Biochemist: The target is a Moraxella protein with an adenine-specific DNA methylase domain, and our sequence may cover only that domain. What is the site like?

Structural biologist: It is mostly helical, with nonpolar side chains among charged and polar ones. Every structure and binding outcome here is a computer prediction, not a measurement.

Biochemist: Here is the target: MYNFIKTLTDSKDKTELKTKEFAEVTTPLWLVQKQLDLIPPDERLNLNSKVLDPCTGDGRYLMMYLMNRLTVIKCPNDLYQAISTLHGIELQAVNVARARHNLYLCTKFIAQSKGLAVDFDKVKKILAKNIHQGSFIKKDKK

And the starting 72-residue minibinder: MEPFDKFIKILKEEGLSKEKLYKKVKKLYLKYPKEFTEDKALFFLLFLAIMPEKEAEKEFEEFEKEIEKKSK

Modelled complex:
Amino acid sequence: MYNFIKTLTDSKDKTELKTKEFAEVTTPLWLVQKQLDLIPPDERLNLNSKVLDPCTGDGRYLMMYLMNRLTVIKCPNDLYQAISTLHGIELQAVNVARARHNLYLCTKFIAQSKGLAVDFDKVKKILAKNIHQGSFIKKDKK
Amino acid sequence: MEPFDKFIKILKEEGLSKEKLYKKVKKLYLKYPKEFTEDKALFFLLFLAIMPEKEAEKEFEEFEKEIEKKSK
Repeated sequence: MYNFIKTLTDSKDKTELKTKEFAEVTTPLWLVQKQLDLIPPDERLNLNSKVLDPCTGDGRYLMMYLMNRLTVIKCPNDLYQAISTLHGIELQAVNVARARHNLYLCTKFIAQSKGLAVDFDKVKKILAKNIHQGSFIKKDKK
Repeated sequence: MEPFDKFIKILKEEGLSKEKLYKKVKKLYLKYPKEFTEDKALFFLLFLAIMPEKEAEKEFEEFEKEIEKKSK
């Protein structure tokens, strides 16, 4: 395991990385950041850009997305807008609760770092609405 | 209070107690401030706090090795 992960991080050919192997183990943070780096900055840093994570797990992707927006979050309303555009779907209720809590911790970190007077009841309501149990498999169109 | 210690306090209040590991992150940040900036260290601290302890220890060890390579 340890040496295997090291070999993957040193791999020259990134197409050899098997998402299936990492889907059975949580996605490493360096891989999440590489995925985010592929998004154009004018989209990634735009607080109106909606994000859907169809397999949220413990919330790592959405957390990294939120933290990458840190430079454009300057007031409490920016923070509410930033999390209101983050959406997650997760099959397991325990992981839904975990992802909601982890994103909540991110907002506490941001509020402290920026000195923002954040209404955390509002934060919890947004996260409860946006991170929910479900399957990404084929949705009805409305 | 230093940002690191203030954030560790928040994590402990949230029931995320890996205090020995958090101190290791702080030591690594202080040792390699160019390669491992304060913002990155606080980022990393948050992610280690949410992991199971054995996974968090493994992630720290991998990251420590990478930081030491870059400091050459």

Take K to D at binder position 69. Keep or toss, binding-wise?

Structural biologist: Either; predicted binding is about the same. Neither side chain makes steady contact with the target from this spot in helix 4, which probably explains why reversing the charge matters so little. The starting design remains the current lead.

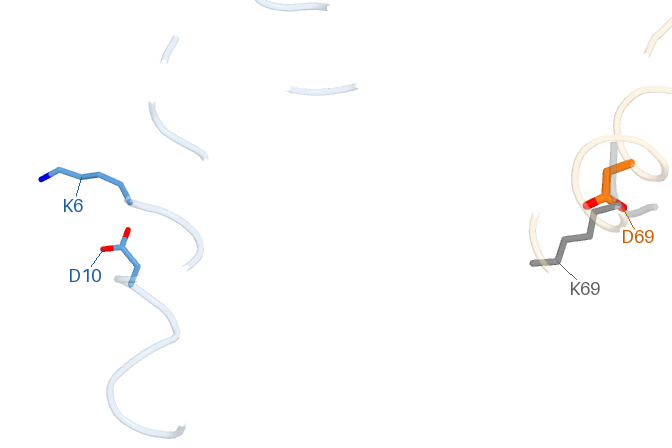
K to D at position 69 with target K6 and D10; close-ups show the old side chain in gray, the new in orange and target residues in blue. Each close-up shows one of several predicted models, with close polar atoms joined by dashes; the text follows the consensus of the predictions, so the two can differ.

Biochemist: Does F to L at position 7 weaken the interaction?

Structural biologist: No, the modelled interaction is essentially unaffected. The pose shifts, but leucine in helix 1 rests against target F109 as phenylalanine does, so another nonpolar group seems adequate here. The lead keeps F7.

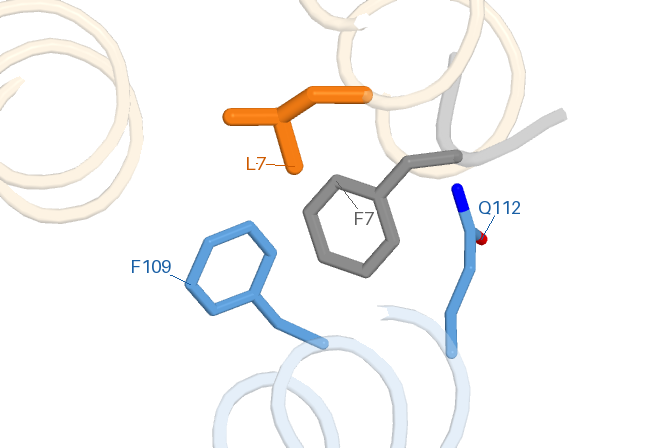
F to L at position 7, with target F109 and Q112.

Biochemist: Does L to Y at position 46 improve binding, or is it a liability?

Structural biologist: It's a predicted liability. Binder L46, in helix 3, lies against target M63 and C106, while the tyrosine variant cannot be placed reliably. The larger ring may crowd that spot. We leave it out.

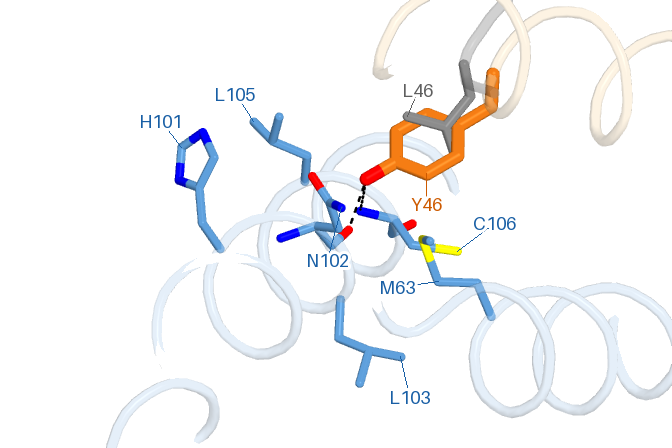
L to Y at position 46, with target M63, N102, L105 and C106.

Biochemist: I to Q at position 50: keep or toss?

Structural biologist: Toss; predicted binding worsens. Binder I50, further along helix 3, touches target M63 and N102. Glutamine leaves the pose uncertain, perhaps because its amide is costly to bury beside methionine.

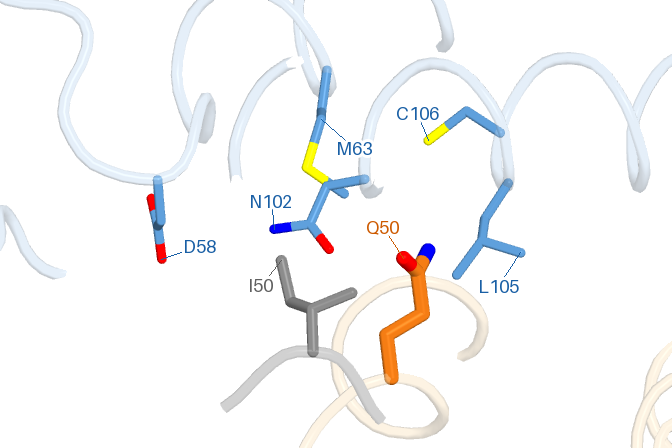
I to Q at position 50, with target M63, N102 and L105.

Biochemist: Does F to A at position 43 weaken the interaction?

Structural biologist: No, it is predicted to tighten, giving a new lead. Phenylalanine meets target M67, whereas alanine meets both M64 and M67 in a shifted pose. Binder I10 and L11 now reach target F109, and binder K40 reaches target Q33, though binder E14 leaves target L105 and binder L42 leaves F109. Removing the ring plausibly lets helix 3 settle better.

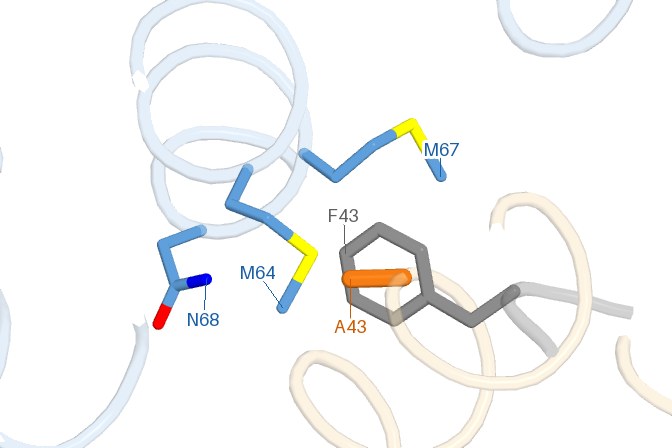
F to A at position 43, with target M64, M67 and N68.

Biochemist: Is E to W at position 59 an improvement or a liability?

Structural biologist: A liability, by prediction, so E59 stays. From helix 4, this glutamate lies against target L29, hydrogen-bonds to its backbone and forms a salt bridge with target R60. Tryptophan cannot supply that carboxylate chemistry, and no dependable pose emerges.

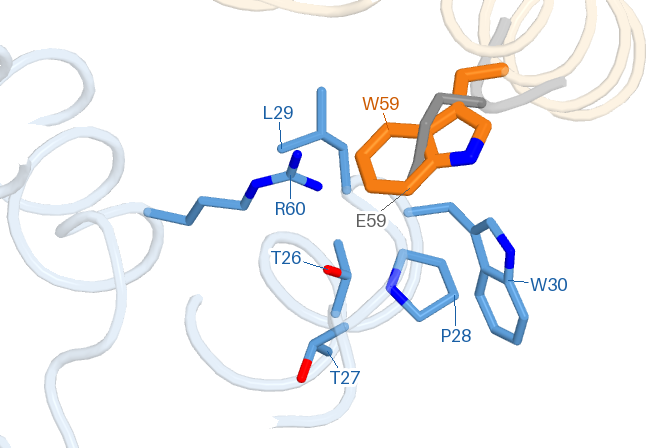
E to W at position 59, with target L29, W30 and R60.

Biochemist: F to L at position 47, with I to L at position 50: keep or toss?

Structural biologist: Keep; computed binding improves, and both enter the lead. Binder residue 47 retains target L29, R60 and M63 while trading D58 for M64. Residue 50 retains target M63 and trades N102 for L105, and binder F7 picks up target L70. Both trades bring more nonpolar partners, which may help, but neither substitution can be credited alone.

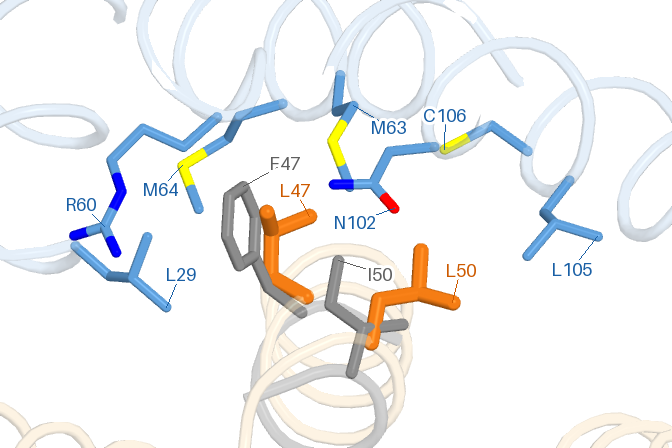
F to L at position 47 and I to L at position 50, with target L29, R60, M63, M64 and L105.

Biochemist: On this lead, does L to Y at position 46 weaken the interaction?

Structural biologist: Yes, the modelled interaction weakens, so we drop it. Leucine here contacts target M67, C106 and F109. Tyrosine swaps M67 for M63 and hydrogen-bonds to the C106 backbone, but binder F63 loses target L29. The new bond apparently cannot pay for the bulk.

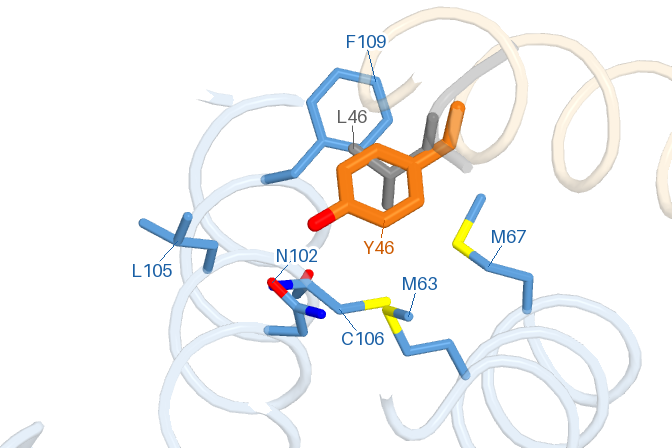
L to Y at position 46, with target M63, M67, C106 and F109.

Biochemist: What about L to F at position 16, with L to A at position 46: improvement or liability?

Structural biologist: A large predicted improvement, and the pair becomes the current lead. Binder L16, in a loop, has no steady partner, but phenylalanine reaches target L105 and F109. Alanine at 46 gives up target C106 and keeps M67 and F109. Binder E14 and L50 also gain F109, and E14 gains target Q112, while binder F7 loses target L70. Together, the substitutions seem to enclose F109 better.

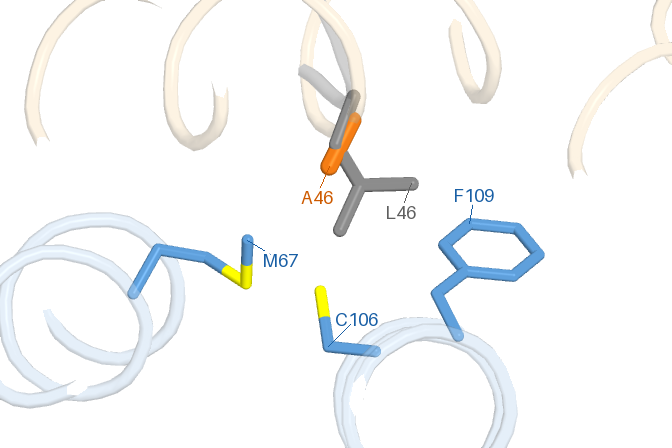
L to A at position 46, with target M67, C106 and F109.

Biochemist: E to K at position 59: keep or toss?

Structural biologist: Toss; predicted binding falls sharply. The glutamate touches target P28 and L29, bonds to the L29 backbone and pairs with target R60. Lysine gives no trustworthy pose. As with tryptophan, the carboxylate is gone, and a positive charge would probably repel the arginine too.

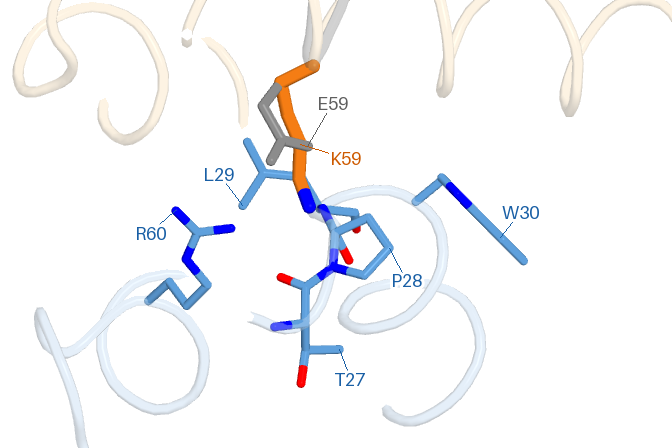
E to K at position 59, laid onto the earlier design's pose, with target P28, L29 and R60.

Biochemist: Do D to S at position 39 and E to F at position 66 weaken the interaction?

Structural biologist: Yes, greatly in the model, so neither is kept. Binder residue 39 only grazes target M67, N68 and T71 either way. Phenylalanine at 66 keeps target W30 and adds K34, but binder I10 and A46 both lose target F109. Those distant losses may matter, though the contacts don't reveal which substitution is responsible.

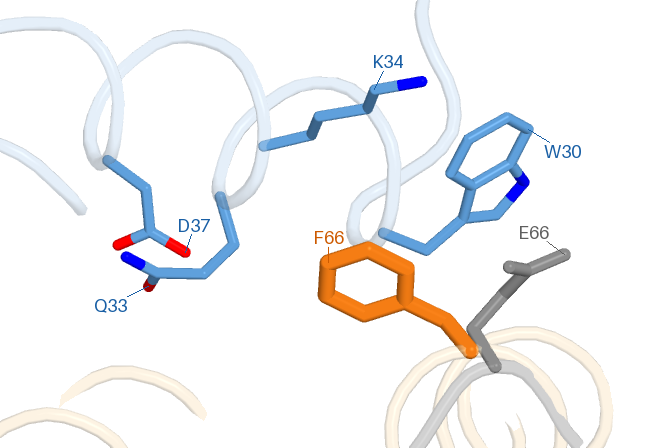
E to F at position 66, with target W30, Q33, K34 and D37.

Biochemist: Does L to E at position 11 help, or is it a liability?

Structural biologist: It's a severe predicted liability, and L11 stays. This helix 1 leucine sits against target F109, and with glutamate the binder has no convincing placement. Burying a charge against that ring is likely expensive.

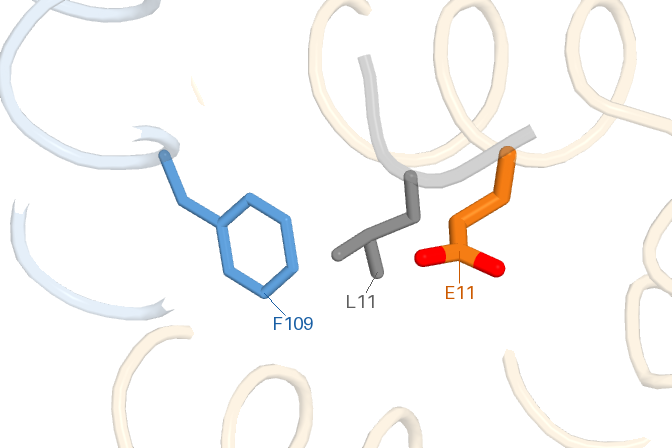
L to E at position 11, laid onto the earlier design's pose, with target F109.

Biochemist: F to L at position 44: keep or toss?

Structural biologist: Keep; modelled binding improves, making this the current lead. Both side chains touch target L29 from helix 3, so the contacts don't explain the gain.

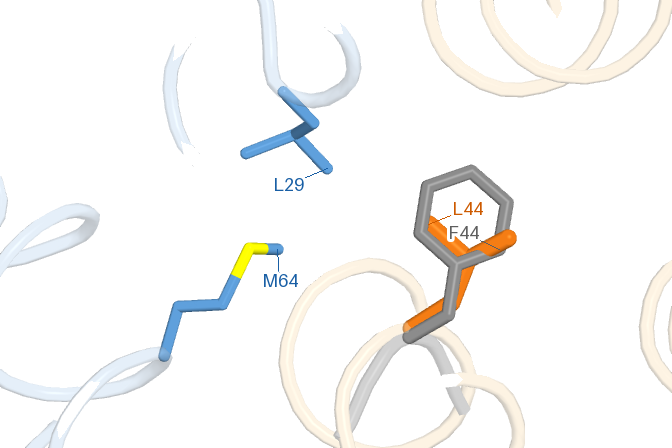
F to L at position 44, with target L29 and M64.

Biochemist: Does E to Q at position 14 weaken the interaction?

Structural biologist: No, the prediction hardly moves, and the lead retains E14. Glutamine loses the salt bridge to target K108 but still touches target F109 and hydrogen-bonds to target Q112. Binder E13 gains a hydrogen bond to Q112, which may compensate.

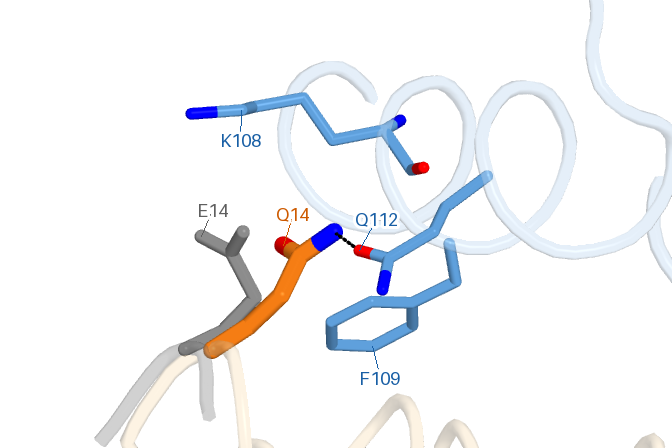
E to Q at position 14, with target K108, F109 and Q112.

Biochemist: And A back to L at position 46: improvement or liability?

Structural biologist: A predicted liability, so alanine stays. Leucine adds target C106 and F109 to alanine's contact with M67, yet binder L50 loses F109 and binder E14 no longer nestles against target Q112. With the tyrosine results, this suggests that bulk at 46 hinders the fit of other residues.

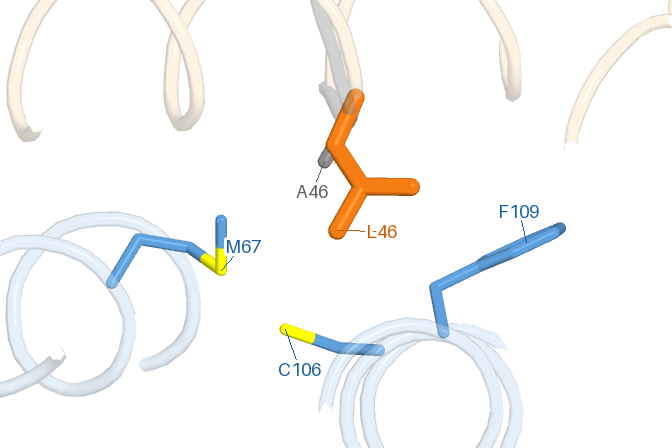
A to L at position 46, with target M67, C106 and F109.

Biochemist: I to L at position 10, with F to M at position 16: keep or toss?

Structural biologist: Toss; expected binding is much worse. Binder residue 10 keeps target Q112 and S113 but loses F109, and residue 16 keeps F109 but loses target L105. Binder F7 also leaves S113, and binder E14 leaves Q112. Shape seems to matter even among nonpolar residues, although the two effects can't be separated.

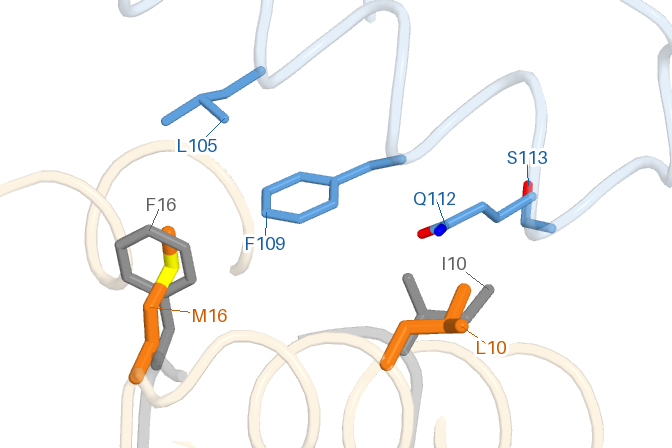
I to L at position 10 and F to M at position 16, with target L105, F109, Q112 and S113.

Biochemist: Do I to K at position 10 and F to L at position 16 weaken the interaction?

Structural biologist: Yes, the predicted loss is large, and both are discarded. Lysine retains only target Q112, while leucine loses target L105 and just brushes F109. Binder F7 loses target S113, and binder E14 loses F109 and its hydrogen bond to Q112. Again, the pair appears to loosen the cluster around F109.

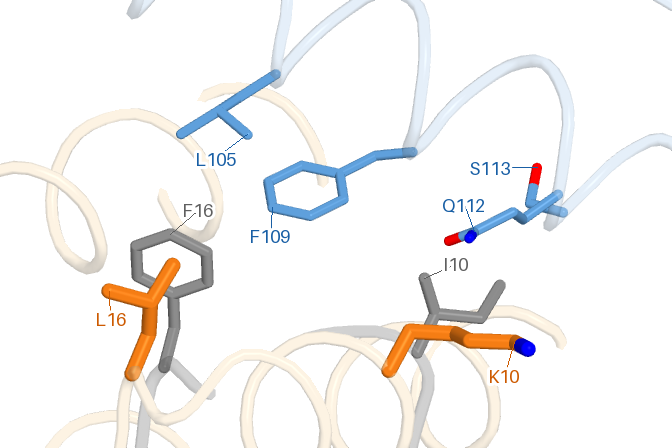
I to K at position 10 and F to L at position 16, with target L105, F109, Q112 and S113.

Biochemist: Does F to Y at position 7 improve binding, or is it a liability?

Structural biologist: It's a major predicted liability, so F7 stays. Tyrosine keeps target F109 and S113 but loses M67, and binder E14, F16 and L50 all lose F109. Since leucine is tolerated in the starting design, the hydroxyl's polarity or extra length is the likely problem.

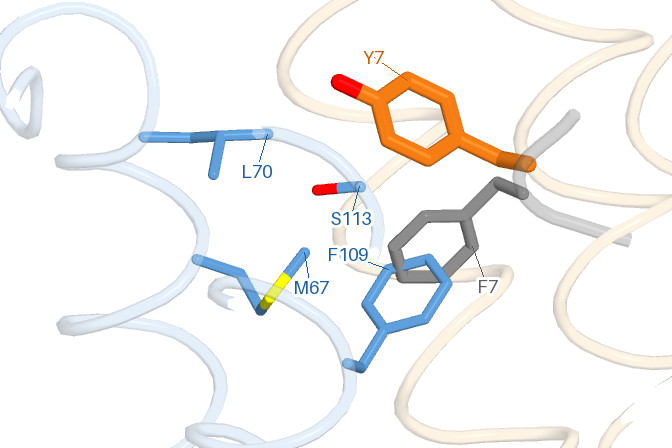
F to Y at position 7, with target M67, L70, F109 and S113.

Biochemist: Which design is best overall?

Structural biologist: The current lead, with F16, A43, L44, A46, L47 and L50. Its modelled interface is confident, and it is predicted to bind far better than the start: MEPFDKFIKILKEEGFSKEKLYKKVKKLYLKYPKEFTEDKALALLALLALMPEKEAEKEFEEFEKEIEKKSK

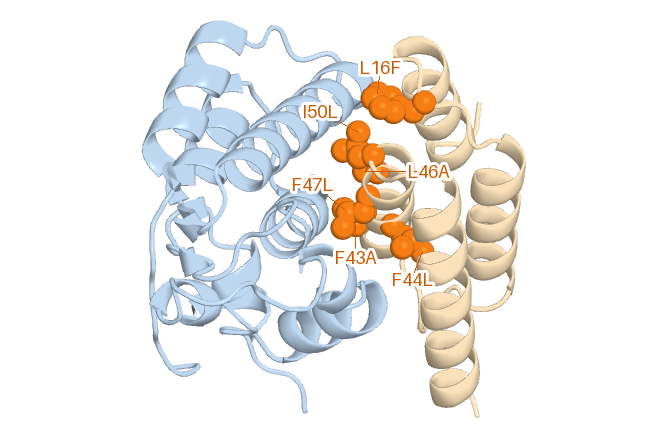
The final complex, with the target pale blue, the binder pale orange and side chains that differ from the start as orange spheres.

Biochemist: So what does this target want from a binder?

Structural biologist: The predictions favor a nonpolar cluster around target F109, built from binder F7, I10, L11, F16 and L50. In helix 3, they favor small alanines at 43 and 46, facing target M67, and leucines at 44 and 47, by target L29. They also favor glutamate at 59, for target R60 and the L29 backbone. The charges at binder positions 14 and 69 look negotiable. They disfavor bulk at 43 and 46, tyrosine at 7, charge at 11, a polar amide at 50, and losing the acid at 59.